User: The target is a DUF4065 domain-containing protein from Adlercreutzia.

Target sequence: MFNYTAFDVSCHIVNTSIDANDPVSNLQLQKILYFVQVGYFSEKSKWLFEDDFEAWQYGPVVPGIYRLFSIWGGGKITRKPTAPHKQISSEDSCVIDPIIKVCRAKAPWALVEQAHAEGSPWKRTMDLRGDSAIISKDLISSAS

Starting nanobody, numbered sequentially along the chain: EVQLVESGGGLVQAGGSLRLSCVASGITLKGNMLAWYRQPPGNERDWVADIFGKITYYADSVKGRFTVSRDNAKNTLYLQMNSLEPEDTATYYCWDVRRDIWGQGTLVTVSS

Predicted starting complex, target first:
């Protein structure tokens, strides 16, 4: 059972980043979603959200979330989503907020490089199945 | 009160090695997200490496040459730096990400 959707977590990332005066782009959002899921699984041995990542050219992407924020192009997401979403609990925020913060403190290309690393779930998926293939949860869990 | 104190910096020839230490007091390192950043002279701080639980990540510029590790018994974070290059010259900082606490830094100078 999953506590959240990728949209719920995306809203948390976007909103807390705007509140910190450090808004993120769609590219950053996708990478942060990925590293949040990896870190959360490593800490809790369960998935924060069910939505799958695909292996795109610049790293893992949740396609539905990418499309939702595509209106911002390559720019920063400076307005909070208005659609209803579930709030992330204090317990889960304590786990994921440091991950969000360190990811924002990296250059966006550094996040791409981090996701592309040799042996990473993205690299293994890209090598085995090619562009746009689903990065299996089994691969992500072995990275934890 | 929480303190992070870096040490181990100094002058080294290109190709050499240094081991930096970051000793934490007032917190335990177990379970915390910790990072190494560096600030080259006249530039912004750049991410070097981070550790969260058993997960470690490295900037491409240092991958294969630097290793981050943690000794929970000594409450100390380490950065082993091998095959140093002049471009690694910087003040190195450790960062407790959740608490937003930085150490004072330790200077590493790599001469050609």
């Amino acid at each position: 059972m999953f506590n959240y959707t990728a949209f719920d977590v995306s809203c948390h990332i976007v909103n807390t980043s705007i509140d910190a005066n450090d808004p993120v782009s769609n590219l950053q959002l996708q990478k942060i979603l990925y590293f949040v899921q990896v870190g959360y699984f490593s800490e809790k041995s369960k998935w924060l959200f069910e939505d799958d990542f695909e292996a795109w050219q610049y790293g893992p992407v949740v396609p539905g979330i990418y499309r939702l924020f595509s209106i911002w192009g390559g720019g920063k997401i400076t307005r909070k989503p208005t659609a209803p979403h579930k709030q992330i609990s204090s317990e889960d925020s304590c786990v994921i907020d440091p991950i969000i913060k360190v990811c924002r403190a990296k250059a966006p290309w550094a996040l791409v490089e981090q996701a592309h690393a040799e042996g990473s779930p993205w690299k293994r998926t890209m090598d085995l199945r090619g562009d746009s293939a689903i990065i299996s949860k089994d691969l992500i869990s072995s990275a934890s | 009160e929480v303190q992070l104190v870096e040490s181990g910096g100094g002058l080294v020839q290109a190709g050499g090695s240094l081991r930096l230490s970051c000793v934490a007091s007032g917190i335990t390192l177990k379970g915390n997200m910790l990072a190494w950043y560096r600030q080259p002279p006249g530039n912004e701080r750049d991410w070097v490496a981070d550790i969260f639980g058993k997960i470690t990540y490295y900037a491409d510029s240092v991958k294969g040459r630097f290793t981050v590790s943690r000794d929970n018994a000594k409450n100390t974070l380490y950065l082993q730096m091998n095959s140093l290059e002049p471009e690694d010259t910087a003040t190195y900082y450790c960062w407790d990400v959740r608490r937003d606490i930085w150490g004072q830094g330790t200077l590493v100078t790599v001469s050609s």

Model: Every structure and binding effect discussed here is computed rather than measured.

User: What does G53S do in the binder's CDR2?

Model: Gly53 has no steady contact with the target. With serine, predicted affinity increases, and this variant becomes the parent. Ser53 rests against target Ser42 and hydrogen-bonds to its backbone and side chain, as well as to target Glu43. The small hydroxyl probably helps by reaching polar groups that glycine leaves unused.

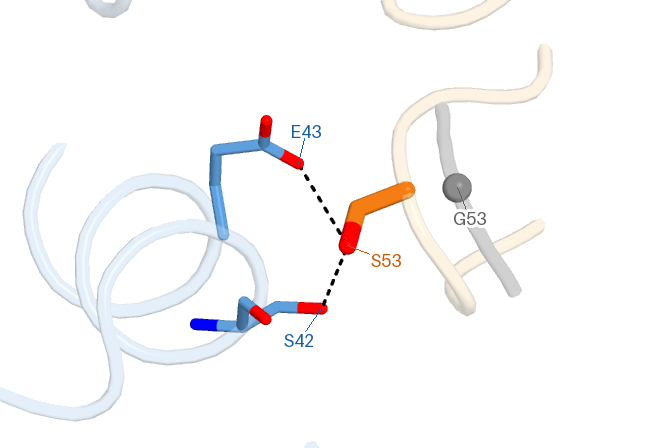
G53S beside target Ser42 and Glu43, with the old side chain gray, the new one orange and target residues blue. Here and below, any dashes link polar atoms that lie close in one sampled model; some don't hold up in repeat predictions, and the text doesn't count them.

User: What about Y57D, also in CDR2?

Model: Tyr57 lies against target Phe35 and Gln114. Predicted affinity decreases sharply, and no reliable binding arrangement emerges. A short, charged aspartate is probably a poor substitute for a broad ring next to phenylalanine.

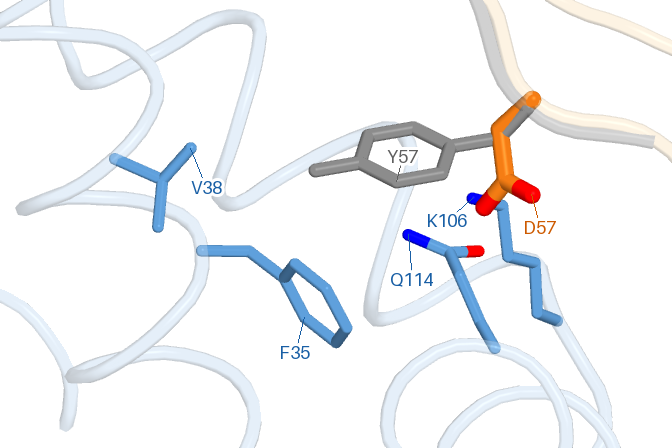
Y57D laid onto the parent's pose, near target Phe35, Val38, Lys106 and Gln114.

User: And Y57L?

Model: This replaces the same ring that meets target Phe35 and Gln114. Again there is a large decrease in predicted affinity, with the binder's placement uncertain. Hydrophobicity alone seems insufficient, which suggests that tyrosine's reach, flat face or hydroxyl matters.

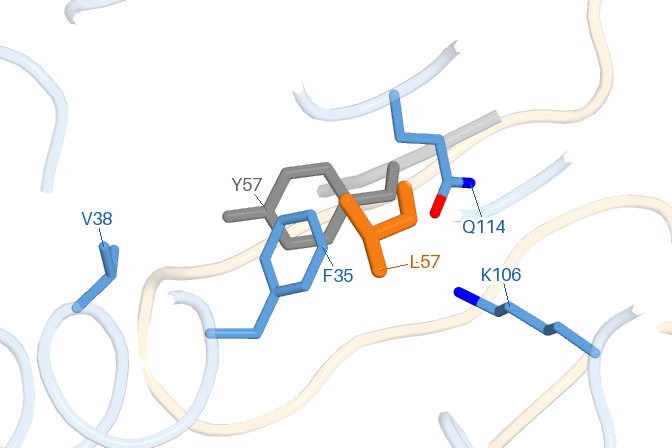
Y57L with target Phe35, Val38, Lys106 and Gln114.

User: How does D50W in CDR2 fare?

Model: Asp50 forms a salt bridge with target Lys106 and touches Val102. The mutation greatly decreases predicted affinity and leaves no dependable model of the complex. Tryptophan removes the negative charge and adds considerable bulk, and either could be responsible.

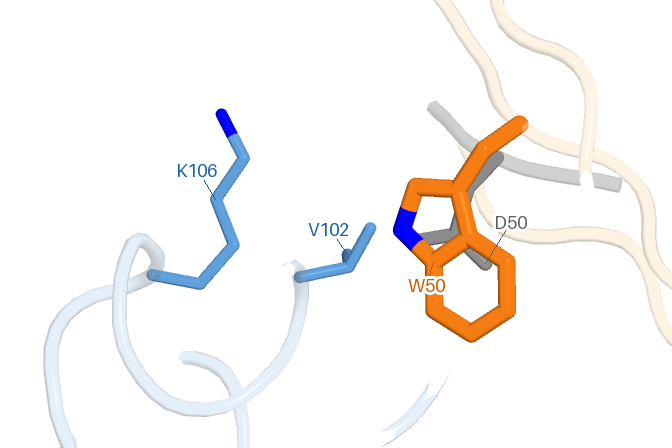
D50W with target Val102 and Lys106.

User: What happens with S53A?

Model: The parent's Ser53 hydrogen-bonds to target Ser42 and Glu43. Predicted affinity decreases steeply with alanine, which only grazes those residues. Since alanine is essentially serine without its hydroxyl, the comparison points to hydrogen bonding as the source of serine's advantage.

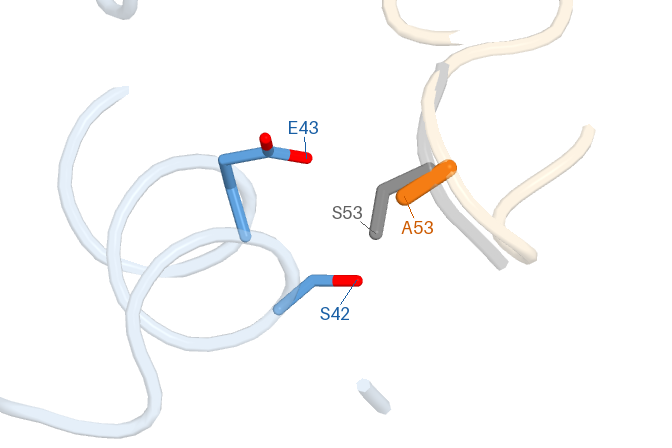
S53A with target Ser42 and Glu43.

User: And S53D at that position?

Model: Here the hydroxyl that bonds to target Ser42 and Glu43 gives way to a carboxylate. Predicted affinity decreases greatly, and the binder cannot be placed with confidence. Aspartate's charged side chain cannot donate a hydrogen bond as serine does, and it may also repel Glu43.

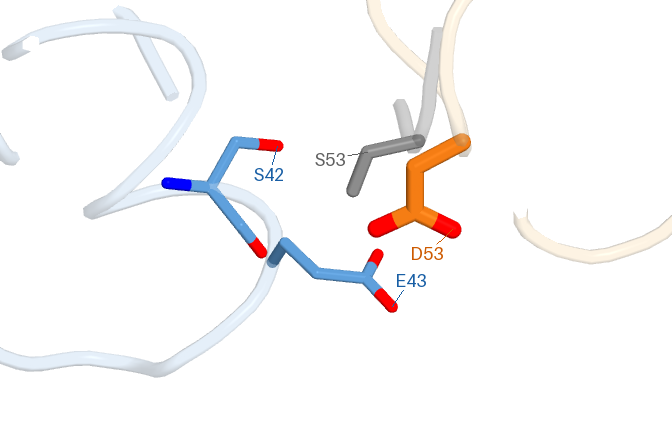
S53D laid onto the parent's pose, beside target Ser42 and Glu43.

User: What does I55Y do in CDR2?

Model: Ile55 sits against target Val38 and Ser42. The result is a large decrease in predicted affinity. Tyrosine keeps both contacts, reaches target Ala143 and Ser144, and hydrogen-bonds to the Ser144 backbone. However, binder Phe52 loses its packing against target Val95, and binder Ser53 its packing against Ser42. The larger ring may gain its own contacts by unseating the rest of the loop.

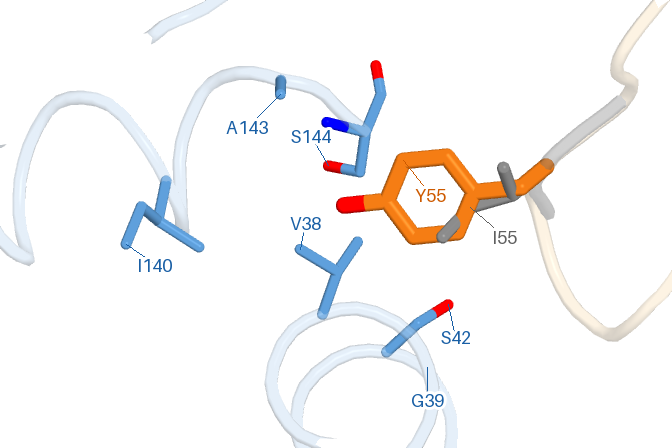
I55Y among target Val38, Gly39, Ser42, Ile140, Ala143 and Ser144.

User: How about R99N in CDR3?

Model: Arg99 makes no lasting contact with the target. Predicted affinity increases, so R99N joins G53S in the parent. Asn99 has no steady contact either, though the binder's framework residue Tyr37 now packs against target Ala105. An indirect effect on loop shape or charge is possible, but the contacts do not settle the cause.

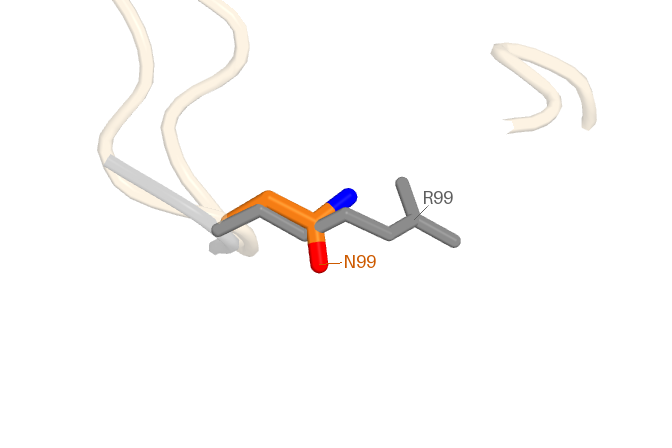
R99N, with no target residue close enough to be drawn.

User: What comes of V97T in CDR3?

Model: Val97 packs against target Pro98 and Lys101, and its backbone hydrogen-bonds to Lys101. Despite threonine's similar shape, predicted affinity decreases sharply. Thr97 retains the backbone bond, touches target Pro98 and Val102, and adds a hydrogen bond to the Pro98 backbone, while binder Met33 loses contact with target Ile99. The extra bond may not repay the cost of burying a hydroxyl in this largely nonpolar patch.

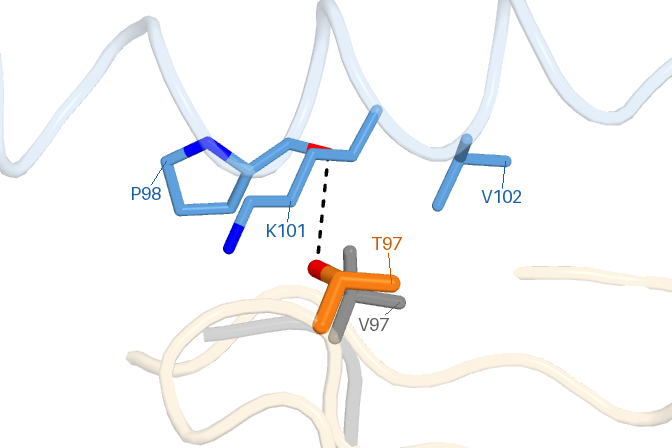
V97T with target Pro98, Lys101 and Val102.

User: And V97E?

Model: The parent still has valine against target Pro98 and Lys101. Glutamate brings a large decrease in predicted affinity, with no trustworthy pose. Although the lysine offers an opposite charge, a long acidic side chain probably fits badly here. Together with threonine, this suggests a preference for a compact nonpolar residue.

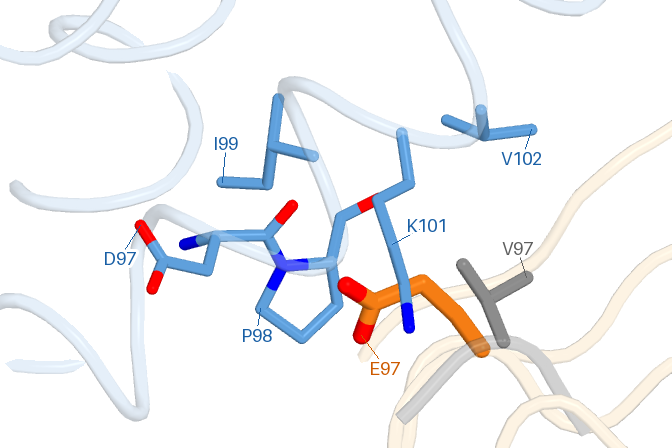
V97E laid onto the parent's pose, near target Asp97, Pro98, Ile99, Lys101 and Val102.

User: What does M33L do in CDR1?

Model: Met33 contacts Pro98, Ile99 and Val102 on a target helix. Leucine increases predicted affinity and is carried forward with G53S and R99N. It touches the same three residues, so the contacts alone do not explain the gain. Its branched, less flexible side chain may fit this hydrophobic surface more snugly.

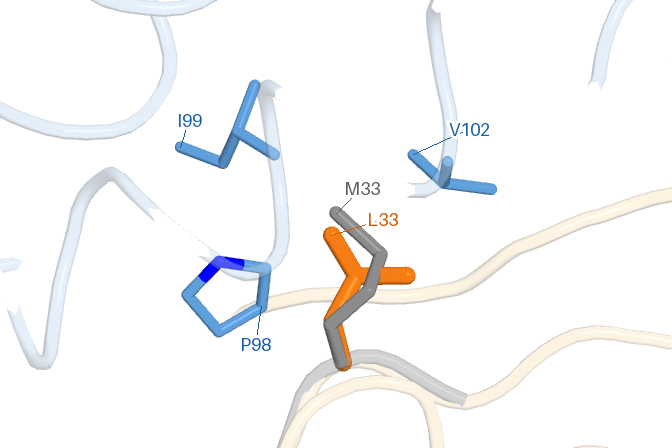
M33L with target Pro98, Ile99 and Val102.

User: What about R98L in CDR3?

Model: Binder Arg98 leans on target Pro98. Predicted affinity decreases greatly, and the variant has no well-defined position on the target. Leucine could in principle pack against proline, so arginine's length or charge may matter, perhaps because target Asp97 is nearby, although no salt bridge is modelled there.

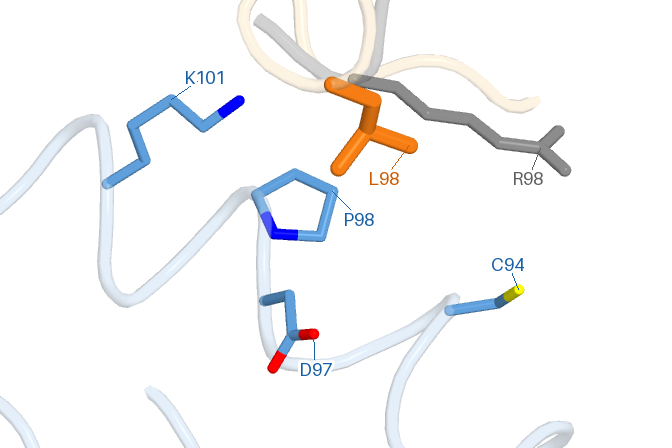
R98L laid onto the parent's pose, near target Cys94, Asp97, Pro98 and Lys101.

User: How does N99R compare with the parent?

Model: Asn99 has no steady partner on the target, and this restores the starting arginine with Leu33 now present. A steep decrease in predicted affinity follows. Arg99 still makes no stable contact, while binder Asp100 gains packing and a salt bridge with target Lys101. Those gains do not account for the outcome, but both directions of the swap favor asparagine.

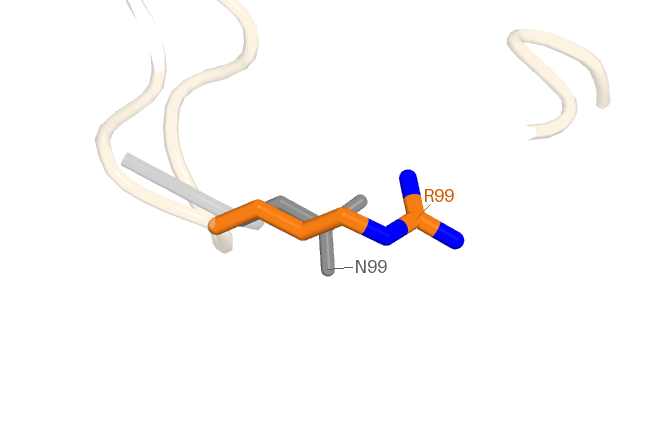
N99R, with no target residue near enough to be shown.

User: What happens with W95I in CDR3?

Model: Trp95 spans target Lys101, Val102 and Ala105. With isoleucine, predicted affinity decreases sharply, and the modelled complex is too uncertain to assign contacts. The smaller side chain probably cannot cover the stretch of helix that the indole ring does.

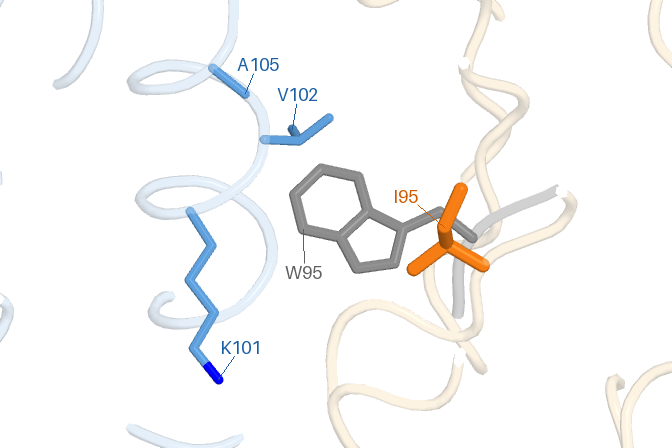
W95I with target Lys101, Val102 and Ala105.

User: And L33T in CDR1?

Model: Leu33 rests on target Pro98, Ile99 and Val102. This variant shows a large decrease in predicted affinity. Thr33 keeps Pro98 and Val102 but loses Ile99. Elsewhere, binder Tyr37 and Trp95 stop packing against target Ala105 and Lys101, respectively, and the backbone of binder Lys54 loses its hydrogen bond to target Ser42. A shorter, more polar residue seems to underfill the patch and loosen the wider interface.

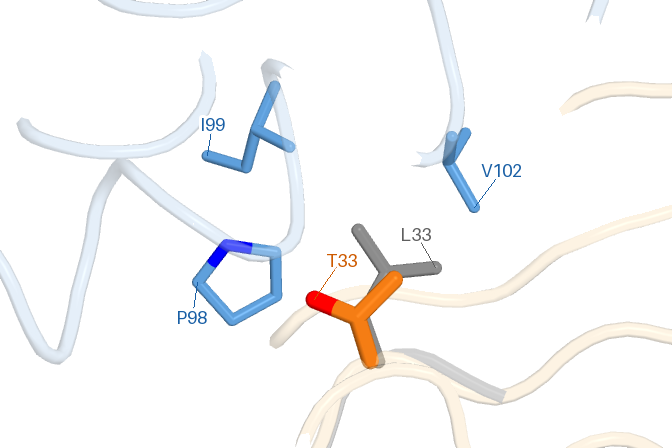
L33T with target Pro98, Ile99 and Val102.

User: Which variant ranks highest overall?

Model: The one combining M33L, G53S and R99N. Its predicted affinity is far higher than the starting design's, and its interface is modelled with confidence.

Its sequence: EVQLVESGGGLVQAGGSLRLSCVASGITLKGNLLAWYRQPPGNERDWVADIFSKITYYADSVKGRFTVSRDNAKNTLYLQMNSLEPEDTATYYCWDVRNDIWGQGTLVTVSS

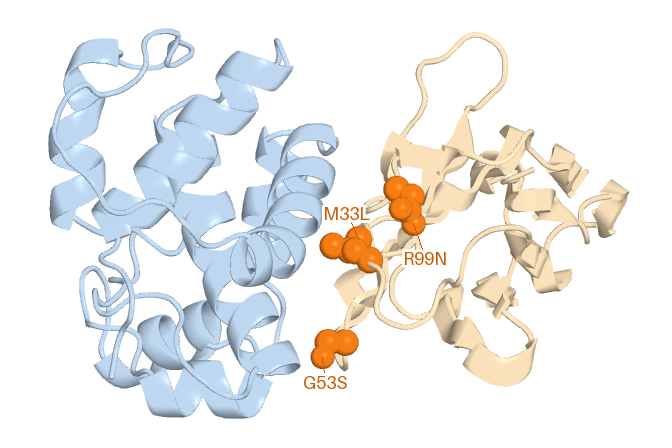
The whole final complex, with the target pale blue, the binder pale orange and the side chains from M33L, G53S and R99N as orange spheres.

User: What does this target want from a binder?

Model: The predictions favor nonpolar coverage of the target helix running through Pro98, Ile99, Lys101, Val102 and Ala105. The binder supplies leucine at 33, a broad tryptophan at 95 and a compact valine at 97, with Arg98 alongside. Asparagine is preferred to arginine at 99, despite having no steady contact.

In CDR2, they favor an acidic Asp50 facing target Lys106, a small hydrogen-bond donor at 53 beside target Ser42, isoleucine at 55 against target Val38, and an aromatic Tyr57 against target Phe35 and Gln114. Binder Tyr37, Trp47, Phe52 and the Lys54 backbone also make contacts, and Asp60 sits near the like-charged target Glu113, but no variant tests these positions.

The predictions argue against shrinking the aromatics at 57 and 95, placing bulky rings at 50 or 55, putting threonine at 33 or 97, swapping Arg98 for leucine, and introducing acids at 53, 57 or 97. They also suggest that an added hydrogen bond is worth little when neighboring residues lose their packing.